# Designing a minibinder against a YwqK family antitoxin

Our target is a YwqK family toxin-antitoxin system antitoxin from Gammaproteobacteria: MFFIVQDFYASGEKRTEPFLVSDIEKAKQDNFDLLSYDQMAINGLLITWFNNGQVERKGVFDQGKRKGLWVTWYDNGQKRSSGHYKNGLKEGTWTVWYQSGNRMQKGYFQADRREGVWIYWYDINGKKKEAGRYNDDYRVERWNYWNDKGSLVKSEIKETDAEGNATL

Our starting binder has 82 residues: MIYLKFEGLPLEINEKGAGSFIIPLIKNKKKAKKAIKFIKKKKKKDKKFFKYLKEIYKILKKQLKGEITEDNFSKKALKKKK

Computed backbone of the complex, before any changes:
Amino acid sequence: MFFIVQDFYASGEKRTEPFLVSDIEKAKQDNFDLLSYDQMAINGLLITWFNNGQVERKGVFDQGKRKGLWVTWYDNGQKRSSGHYKNGLKEGTWTVWYQSGNRMQKGYFQADRREGVWIYWYDINGKKKEAGRYNDDYRVERWNYWNDKGSLVKSEIKETDAEGNATL
Amino acid sequence: MIYLKFEGLPLEINEKGAGSFIIPLIKNKKKAKKAIKFIKKKKKKDKKFFKYLKEIYKILKKQLKGEITEDNFSKKALKKKK
Repeated sequence: MFFIVQDFYASGEKRTEPFLVSDIEKAKQDNFDLLSYDQMAINGLLITWFNNGQVERKGVFDQGKRKGLWVTWYDNGQKRSSGHYKNGLKEGTWTVWYQSGNRMQKGYFQADRREGVWIYWYDINGKKKEAGRYNDDYRVERWNYWNDKGSLVKSEIKETDAEGNATL
Repeated sequence: MIYLKFEGLPLEINEKGAGSFIIPLIKNKKKAKKAIKFIKKKKKKDKKFFKYLKEIYKILKKQLKGEITEDNFSKKALKKKK
């Protein structure tokens, strides 16, 4: 049996659009205000709002697991994160931004694990901070590090074992 | 917290600081029409919870129109409004 839930701020502004849940027991727990939406067995679209009326997050759940495109924002309307979920796990290209609108990081996930090329940037000037490759969440191969003036200050080769684990 | 009972279906309004409501998805049109009449009457009488009852009324009307269903991927049920 499905239930419709909608949350509000103390001021009376909507916190969410109406959303569907399949598990009334979780939705009625005493700590409902403290539950993450991942704990509410949501089915379908979730949209949440900041108190100032700006969108906070938007995405779809399938039986309590995130799927497809998910986007979050800062309360100034700038994007905070964007990427896809498959069966509740991060999948494909993900981008995270600073509140300024500058990119913070970008790379790939496979089943919630970082894979392939990852790039990190400074906020202050938008220049690269560090970049390299991941395999199964471990940094591998060459990693480059820059200072906030854009100069390369460190380059190292990450050693891994046959299972992709980092070595000292 | 207000507990509104209609034909054995609990209807709760959580009065915690954030405020929230939980209502059942009513598939039967006859029951949905009865729930709408009940909420409309309650909305006229209850000033403390009027804002929540107003939103519940809108949701029940959407359910009756088939805009909110178990198939929550419906574009009609999932359209954003500002």

The site centres on a strand near the target's N-terminus. The binder's third strand lies alongside it, forming backbone hydrogen bonds between target F2 and Y9, while the binder's second helix covers target I4, F8 and P18. All structures here are models, and the effects on binding are predicted from them, not measured.

Each mutant is compared with the reference, meaning the best design so far. Substitutions always refer to the binder.

## 1. The pairing strand

We begin with G19→A, which is expected to enhance affinity. The backbone hydrogen bond to target F8 stays, and binder N14 and I22 gain contacts with target F32 and I24. Alanine is less flexible than glycine, so it may steady the strand. This mutant becomes the reference.

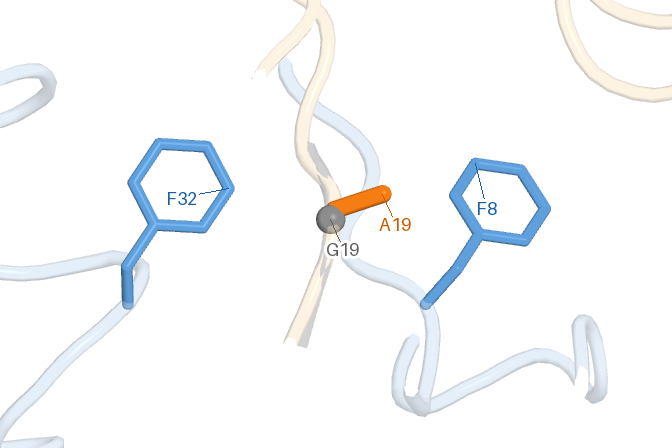
G19→A near target F8 and F32, with the old side chain gray, the new one orange and target residues blue. Dashes in these pictures mark polar contacts in a single prediction; the description keeps to bonds found in a majority of the models.

## 2. Strand, helix and loop

Together, S20→T, E55→I and E70→K are expected to reduce affinity. T20 keeps serine's hydrogen bond to target D7 but loses target N31 and F32. Positions 55 and 70 still meet target F8 and F2, yet binder Y52 leaves that F8 ring. We cannot single out a cause, and the reference stands.

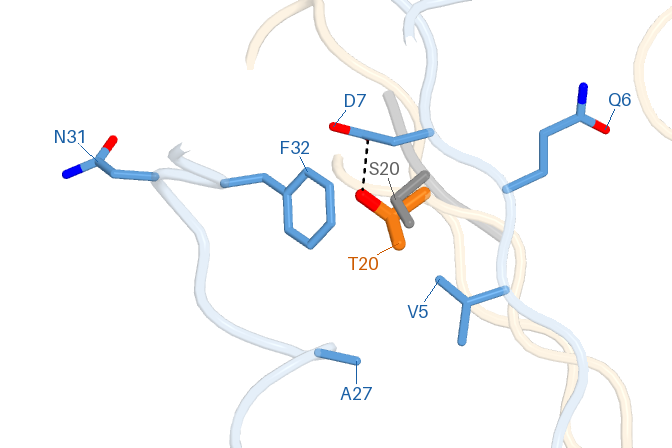
S20→T beside target D7, N31 and F32.

## 3. Adding acidic side chains

With N14→D and A18→E, predicted affinity falls. In the reference, N14 rests against target F32 and A18 only grazes the area around target A10. The mutant cannot be placed reliably, so we have no new contacts to interpret, and we discard it.

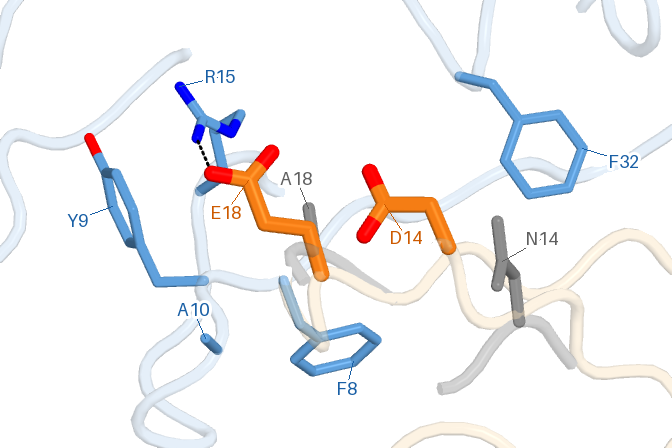
A18→E and N14→D near target A10, R15 and F32.

## 4. The second helix

On its own, E55→I is expected to weaken binding. Glutamate lies against target F8, whereas the isoleucine mutant has no dependable placement. A greasier side chain does not automatically suit an aromatic neighbour: this helix position may prefer something long, flexible and polar at the tip. We keep E55.

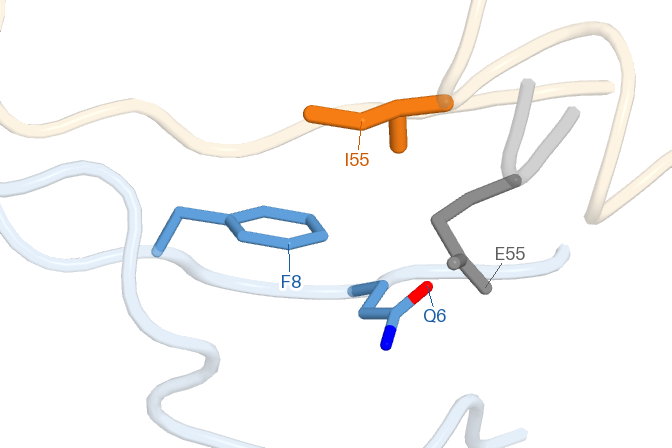
E55→I beside target Q6 and F8.

## 5. Strands and the C-terminus

Combining E12→I, A18→E, S20→V and K82→R lowers the expected affinity. E18 gains a salt bridge to target R15. However, I12 trades a salt bridge with target K28 for contact with target F32, V20 cannot hydrogen-bond to target D7, and R82 reaches target W73 but sits near the like-charged target K58. These costs plausibly outweigh the gains, and nothing is retained.

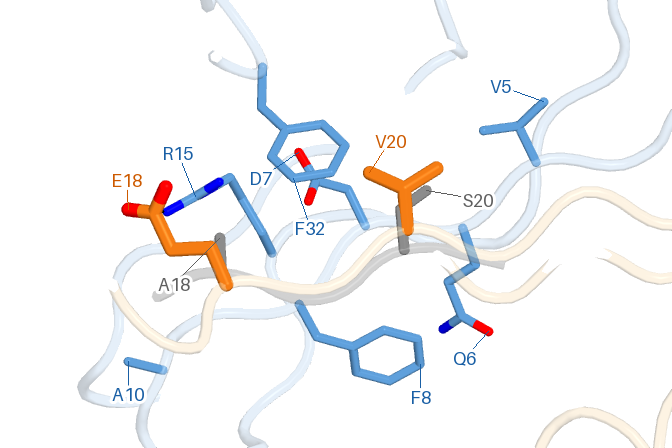
S20→V and A18→E near target D7, A10, R15 and F32.

## 6. Around the target's F8

Next come F21→W, Y52→F and E55→Q, expected to reduce affinity sharply. All the original side chains touch target F8, and F21 also meets target Q6. Tryptophan may crowd this cluster, but without a trustworthy model of the complex, that remains a guess. The reference is unchanged.

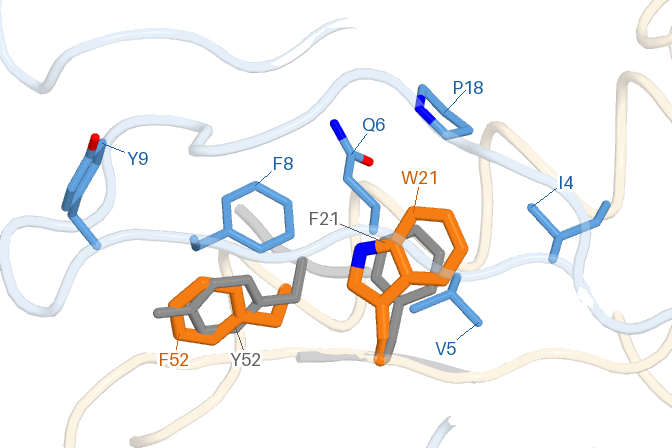
F21→W and Y52→F around target Q6 and F8.

## 7. The strand and its surroundings

The set K16→D, S20→T, F21→I and F73→V is expected to enhance affinity. I21 preserves the backbone bond to target Q6 and the contact with target F8, while T20 still hydrogen-bonds to target D7. D16 brushes target A10, and V73 keeps target L20 but gives up target P18 and F19.

Contacts are mostly lost, so they explain little. Threonine and isoleucine are β-branched and favour strands, which may help. The whole set enters the reference.

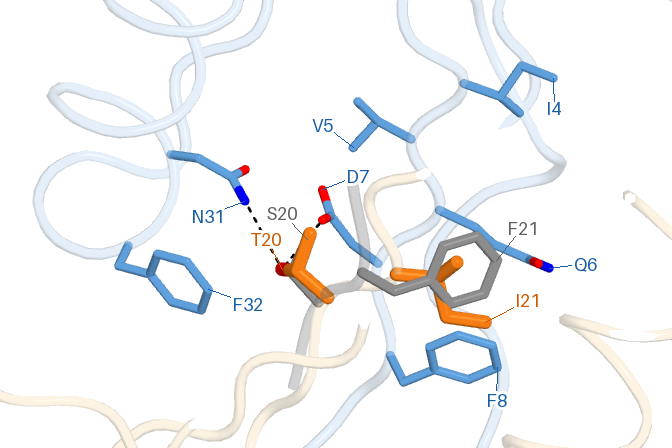
S20→T and F21→I along target Q6, D7 and F8.

## 8. Along the helix face

A large drop in affinity is predicted for G17→V, K51→R, E55→M and I59→Y. V17 hardly reaches the target, and M55 still meets target F8. R51 hydrogen-bonds to the backbone of target G12 but lacks lysine's salt bridge to target E13. Y59 exchanges contact with target I4 for a hydrogen bond to target Q6, and the binder shifts. Lost hydrophobic cover may contribute. We keep the reference.

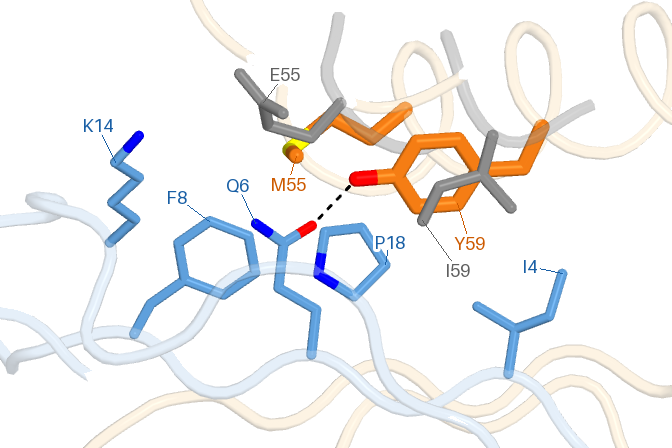
I59→Y and E55→M near target I4, Q6, F8 and P18.

## 9. The first strand

F6→Y is expected to leave affinity essentially unchanged. Neither ring makes a lasting contact with the target, so the added hydroxyl has no partner there. Binder T20 loses touch with target F32 at no apparent cost. We stay with phenylalanine.

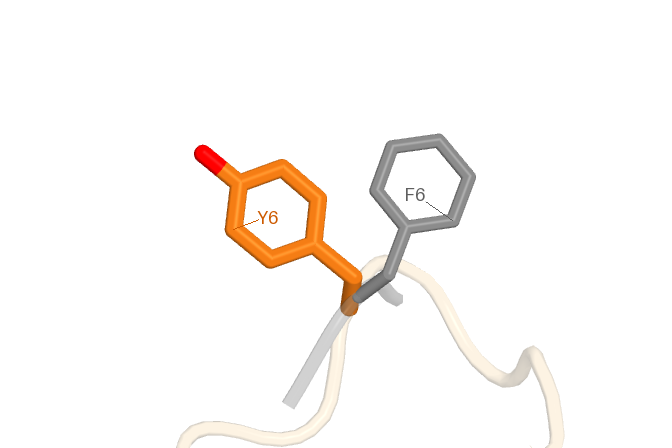
F6→Y, with no target residue close enough to draw.

## 10. A ring and a proline

Pairing I21→F with K51→P is expected to reduce affinity greatly. The reference has I21 against target F8 and K51 against target G12 and E13; the mutant finds no convincing position. Earlier references accommodated F21, so suspicion falls on proline, which removes the charge and can disrupt the helix. Neither is adopted.

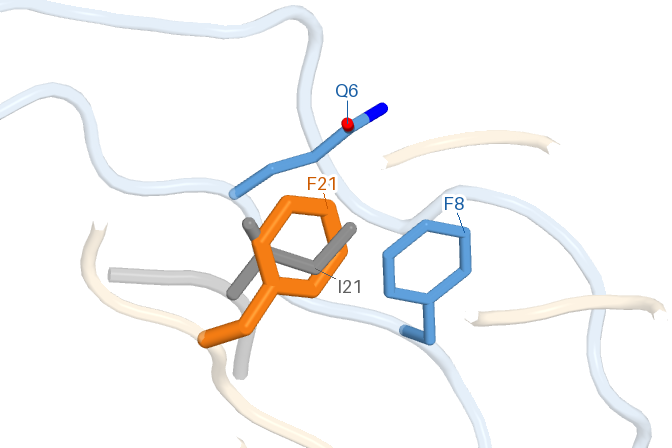
I21→F beside target Q6 and F8.

## 11. Strand and helix backbones

For A18→P, A19→E, I21→Y and Q63→P, predicted binding is much weaker, and the docking is uncertain. Originally, A19 and I21 pair with the backbone of target F8 and Q6, A18 sits just beside them, and Q63 touches target I4. Proline lacks an amide hydrogen and could distort both strand and helix, though the other substitutions may contribute. We set this mutant aside.

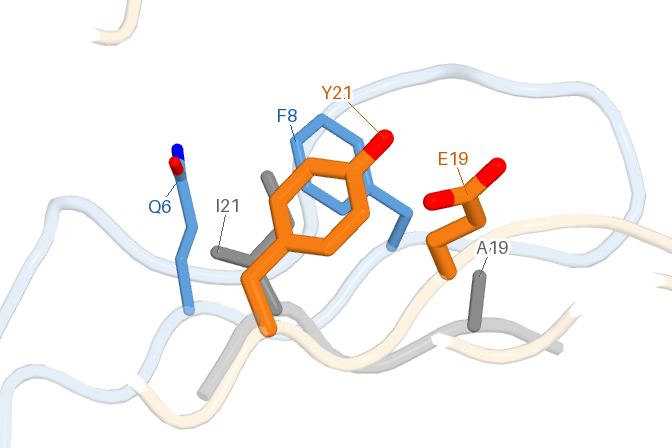
I21→Y and A19→E next to target Q6 and F8.

## 12. Position 59

The single substitution I59→R is expected to reduce affinity substantially. Like tyrosine earlier, arginine stays on target P18 and hydrogen-bonds to target Q6, but abandons target I4. Binder Q63 and I68 also lose that isoleucine, and E55 loses target F8. Apparently a new polar bond cannot replace a compact hydrophobic fit here, so I59 stays.

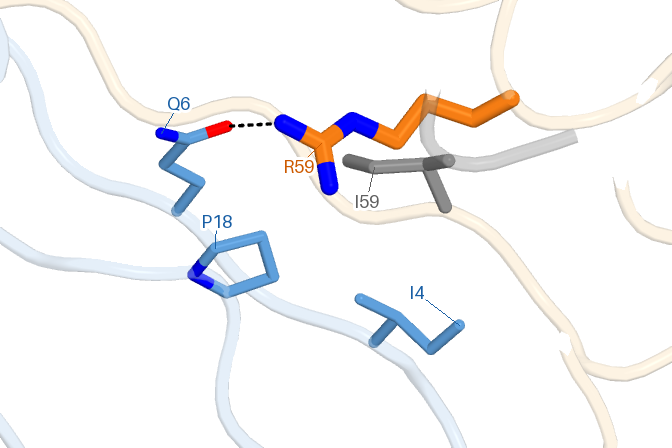
I59→R among target I4, Q6 and P18.

## 13. Larger strand residues

Now take A19→N, T20→Y, I23→W and Y52→T: expected affinity falls steeply. The old residues supply backbone bonds to target F8 and I4, the hydrogen bond to target D7, and cover for the F8 ring. No reliable arrangement emerges for the mutant. Crowding the strand while shrinking Y52 could be responsible, and the reference holds.

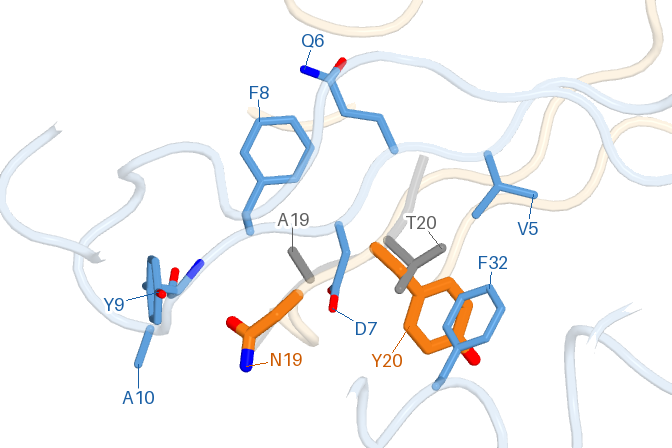
T20→Y and A19→N near target D7, F8 and F32.

## 14. The edges of the site

P10→E, A18→E and A77→L are together expected to enhance affinity. Each original residue had little or no target contact. Now E10 forms a salt bridge with target K28, E18 forms one with target R15, and L77 reaches target I4 and P18.

Complementary charges around a preserved centre are a plausible explanation. E18 also appeared in mutants 3 and 5, so its company evidently matters. We carry the whole set forward.

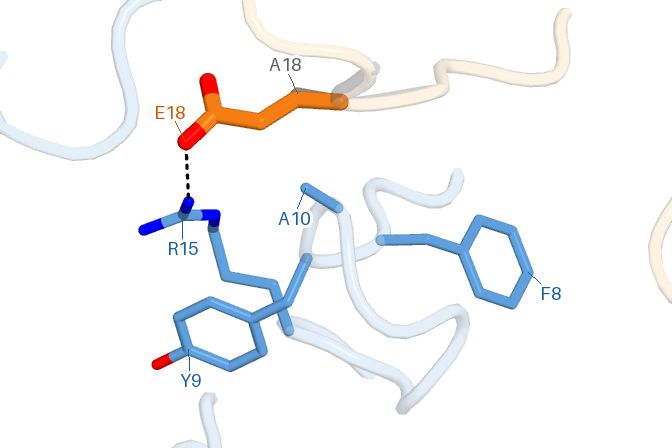
A18→E beside target Y9, A10 and R15.

## 15. Toward the target's helix

With I22→Y and E70→I, the model predicts stronger binding. Position 22 keeps target I24 but moves from target F3 and F32 to target V5 and K28, where a broad ring can lie against nonpolar carbons. Position 70 still touches target F2, now with a hydrophobic side chain. Either could supply the gain, and both join the reference.

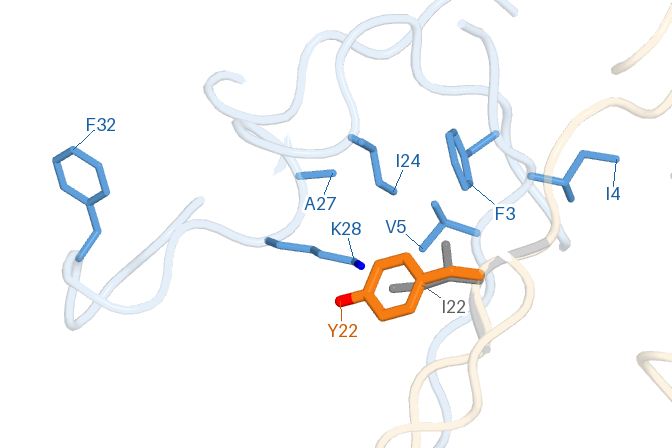
I22→Y near target V5, I24 and K28.

## 16. Revisiting earlier positions

The combination E18→A, T20→V, Y22→I and I70→E is expected to reduce affinity. The salt bridge to target R15 disappears, and valine meets target F32 in place of the hydrogen bond to target D7. I22 returns to target F3 and F32, and a charge again lies against target F2. These effects cannot be separated, and we retain the reference.

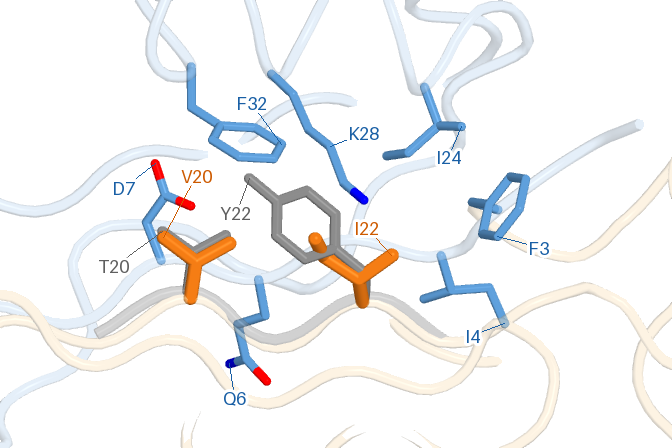
Y22→I and T20→V near target D7, I24, K28 and F32.

## 17. A loop and the third helix

G8→F with L77→V brings a large predicted loss of affinity. The new phenylalanine settles against target F3, which glycine only skimmed. L77 has no persistent target contact in this reference, and V77 merely brushes target E17 and P18. The contacts do not explain the loss; perhaps the loop needs glycine's flexibility. Both are dropped.

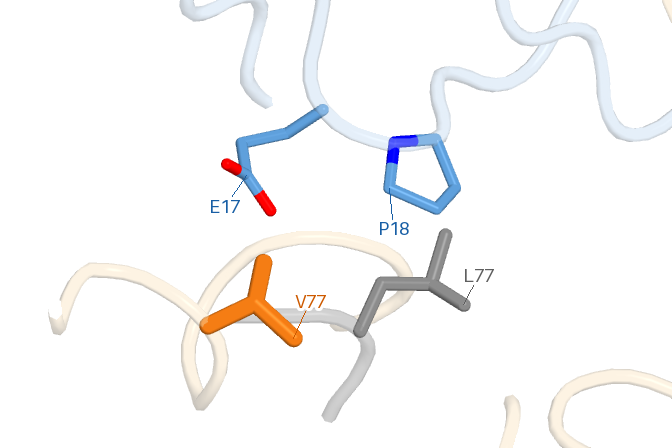
L77→V near target E17 and P18, with the old binder laid onto the new pose.

## 18. Removing acidic side chains

Little change in affinity is expected from D16→N, E18→A and E55→Q. Position 16 still grazes target A10. A18 gives up the salt bridge to target R15 and touches target F32, while Q55 leaves target F8 to hydrogen-bond with target Q6. Either that salt bridge is dispensable or the new contacts compensate. The reference stays.

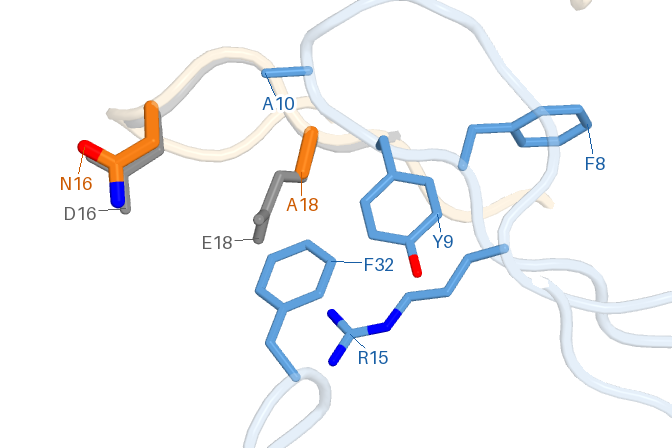
E18→A and D16→N near target A10, R15 and F32.

## What this target wants

The best design is mutant 15, predicted to bind far better than the start, with a confidently modelled interface: MIYLKFEGLELEINEDGEATIYIPLIKNKKKAKKAIKFIKKKKKKDKKFFKYLKEIYKILKKQLKGEITIDNVSKKLLKKKK

It carries P10→E, K16→D, A18→E, G19→A, S20→T, F21→I, I22→Y, E70→I, F73→V and A77→L.

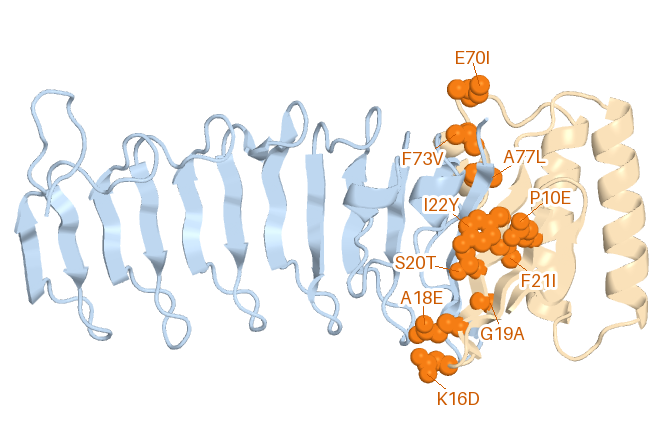
The final complex, with the target pale blue, the binder pale orange and side chains that differ from the start as orange spheres.

The predictions favour an intact strand pairing, with binder A19, I21, I23 and L25 bonded to the backbone of target F8, Q6, I4 and F2. They prefer alanine to glycine at binder position 19, and compact, hydrophobic I59 against target I4 and P18. Binder I21, Y52 and E55 surround target F8, with position 55 apparently suited to a long polar side chain.

Support for other choices comes only from combinations: a small hydroxyl at binder position 20 for target D7, tyrosine at 22 for target V5, I24 and K28, and a hydrophobe at 70 for target F2. Glutamates at 10 and 18 complement target K28 and R15, although the latter pairing appears replaceable.

The predictions argue against arginine at binder position 59 and isoleucine at 55. More tentatively, they discourage prolines in the pairing strand or second helix, replacing binder G8, and bulky rings at 20, 21 or 23.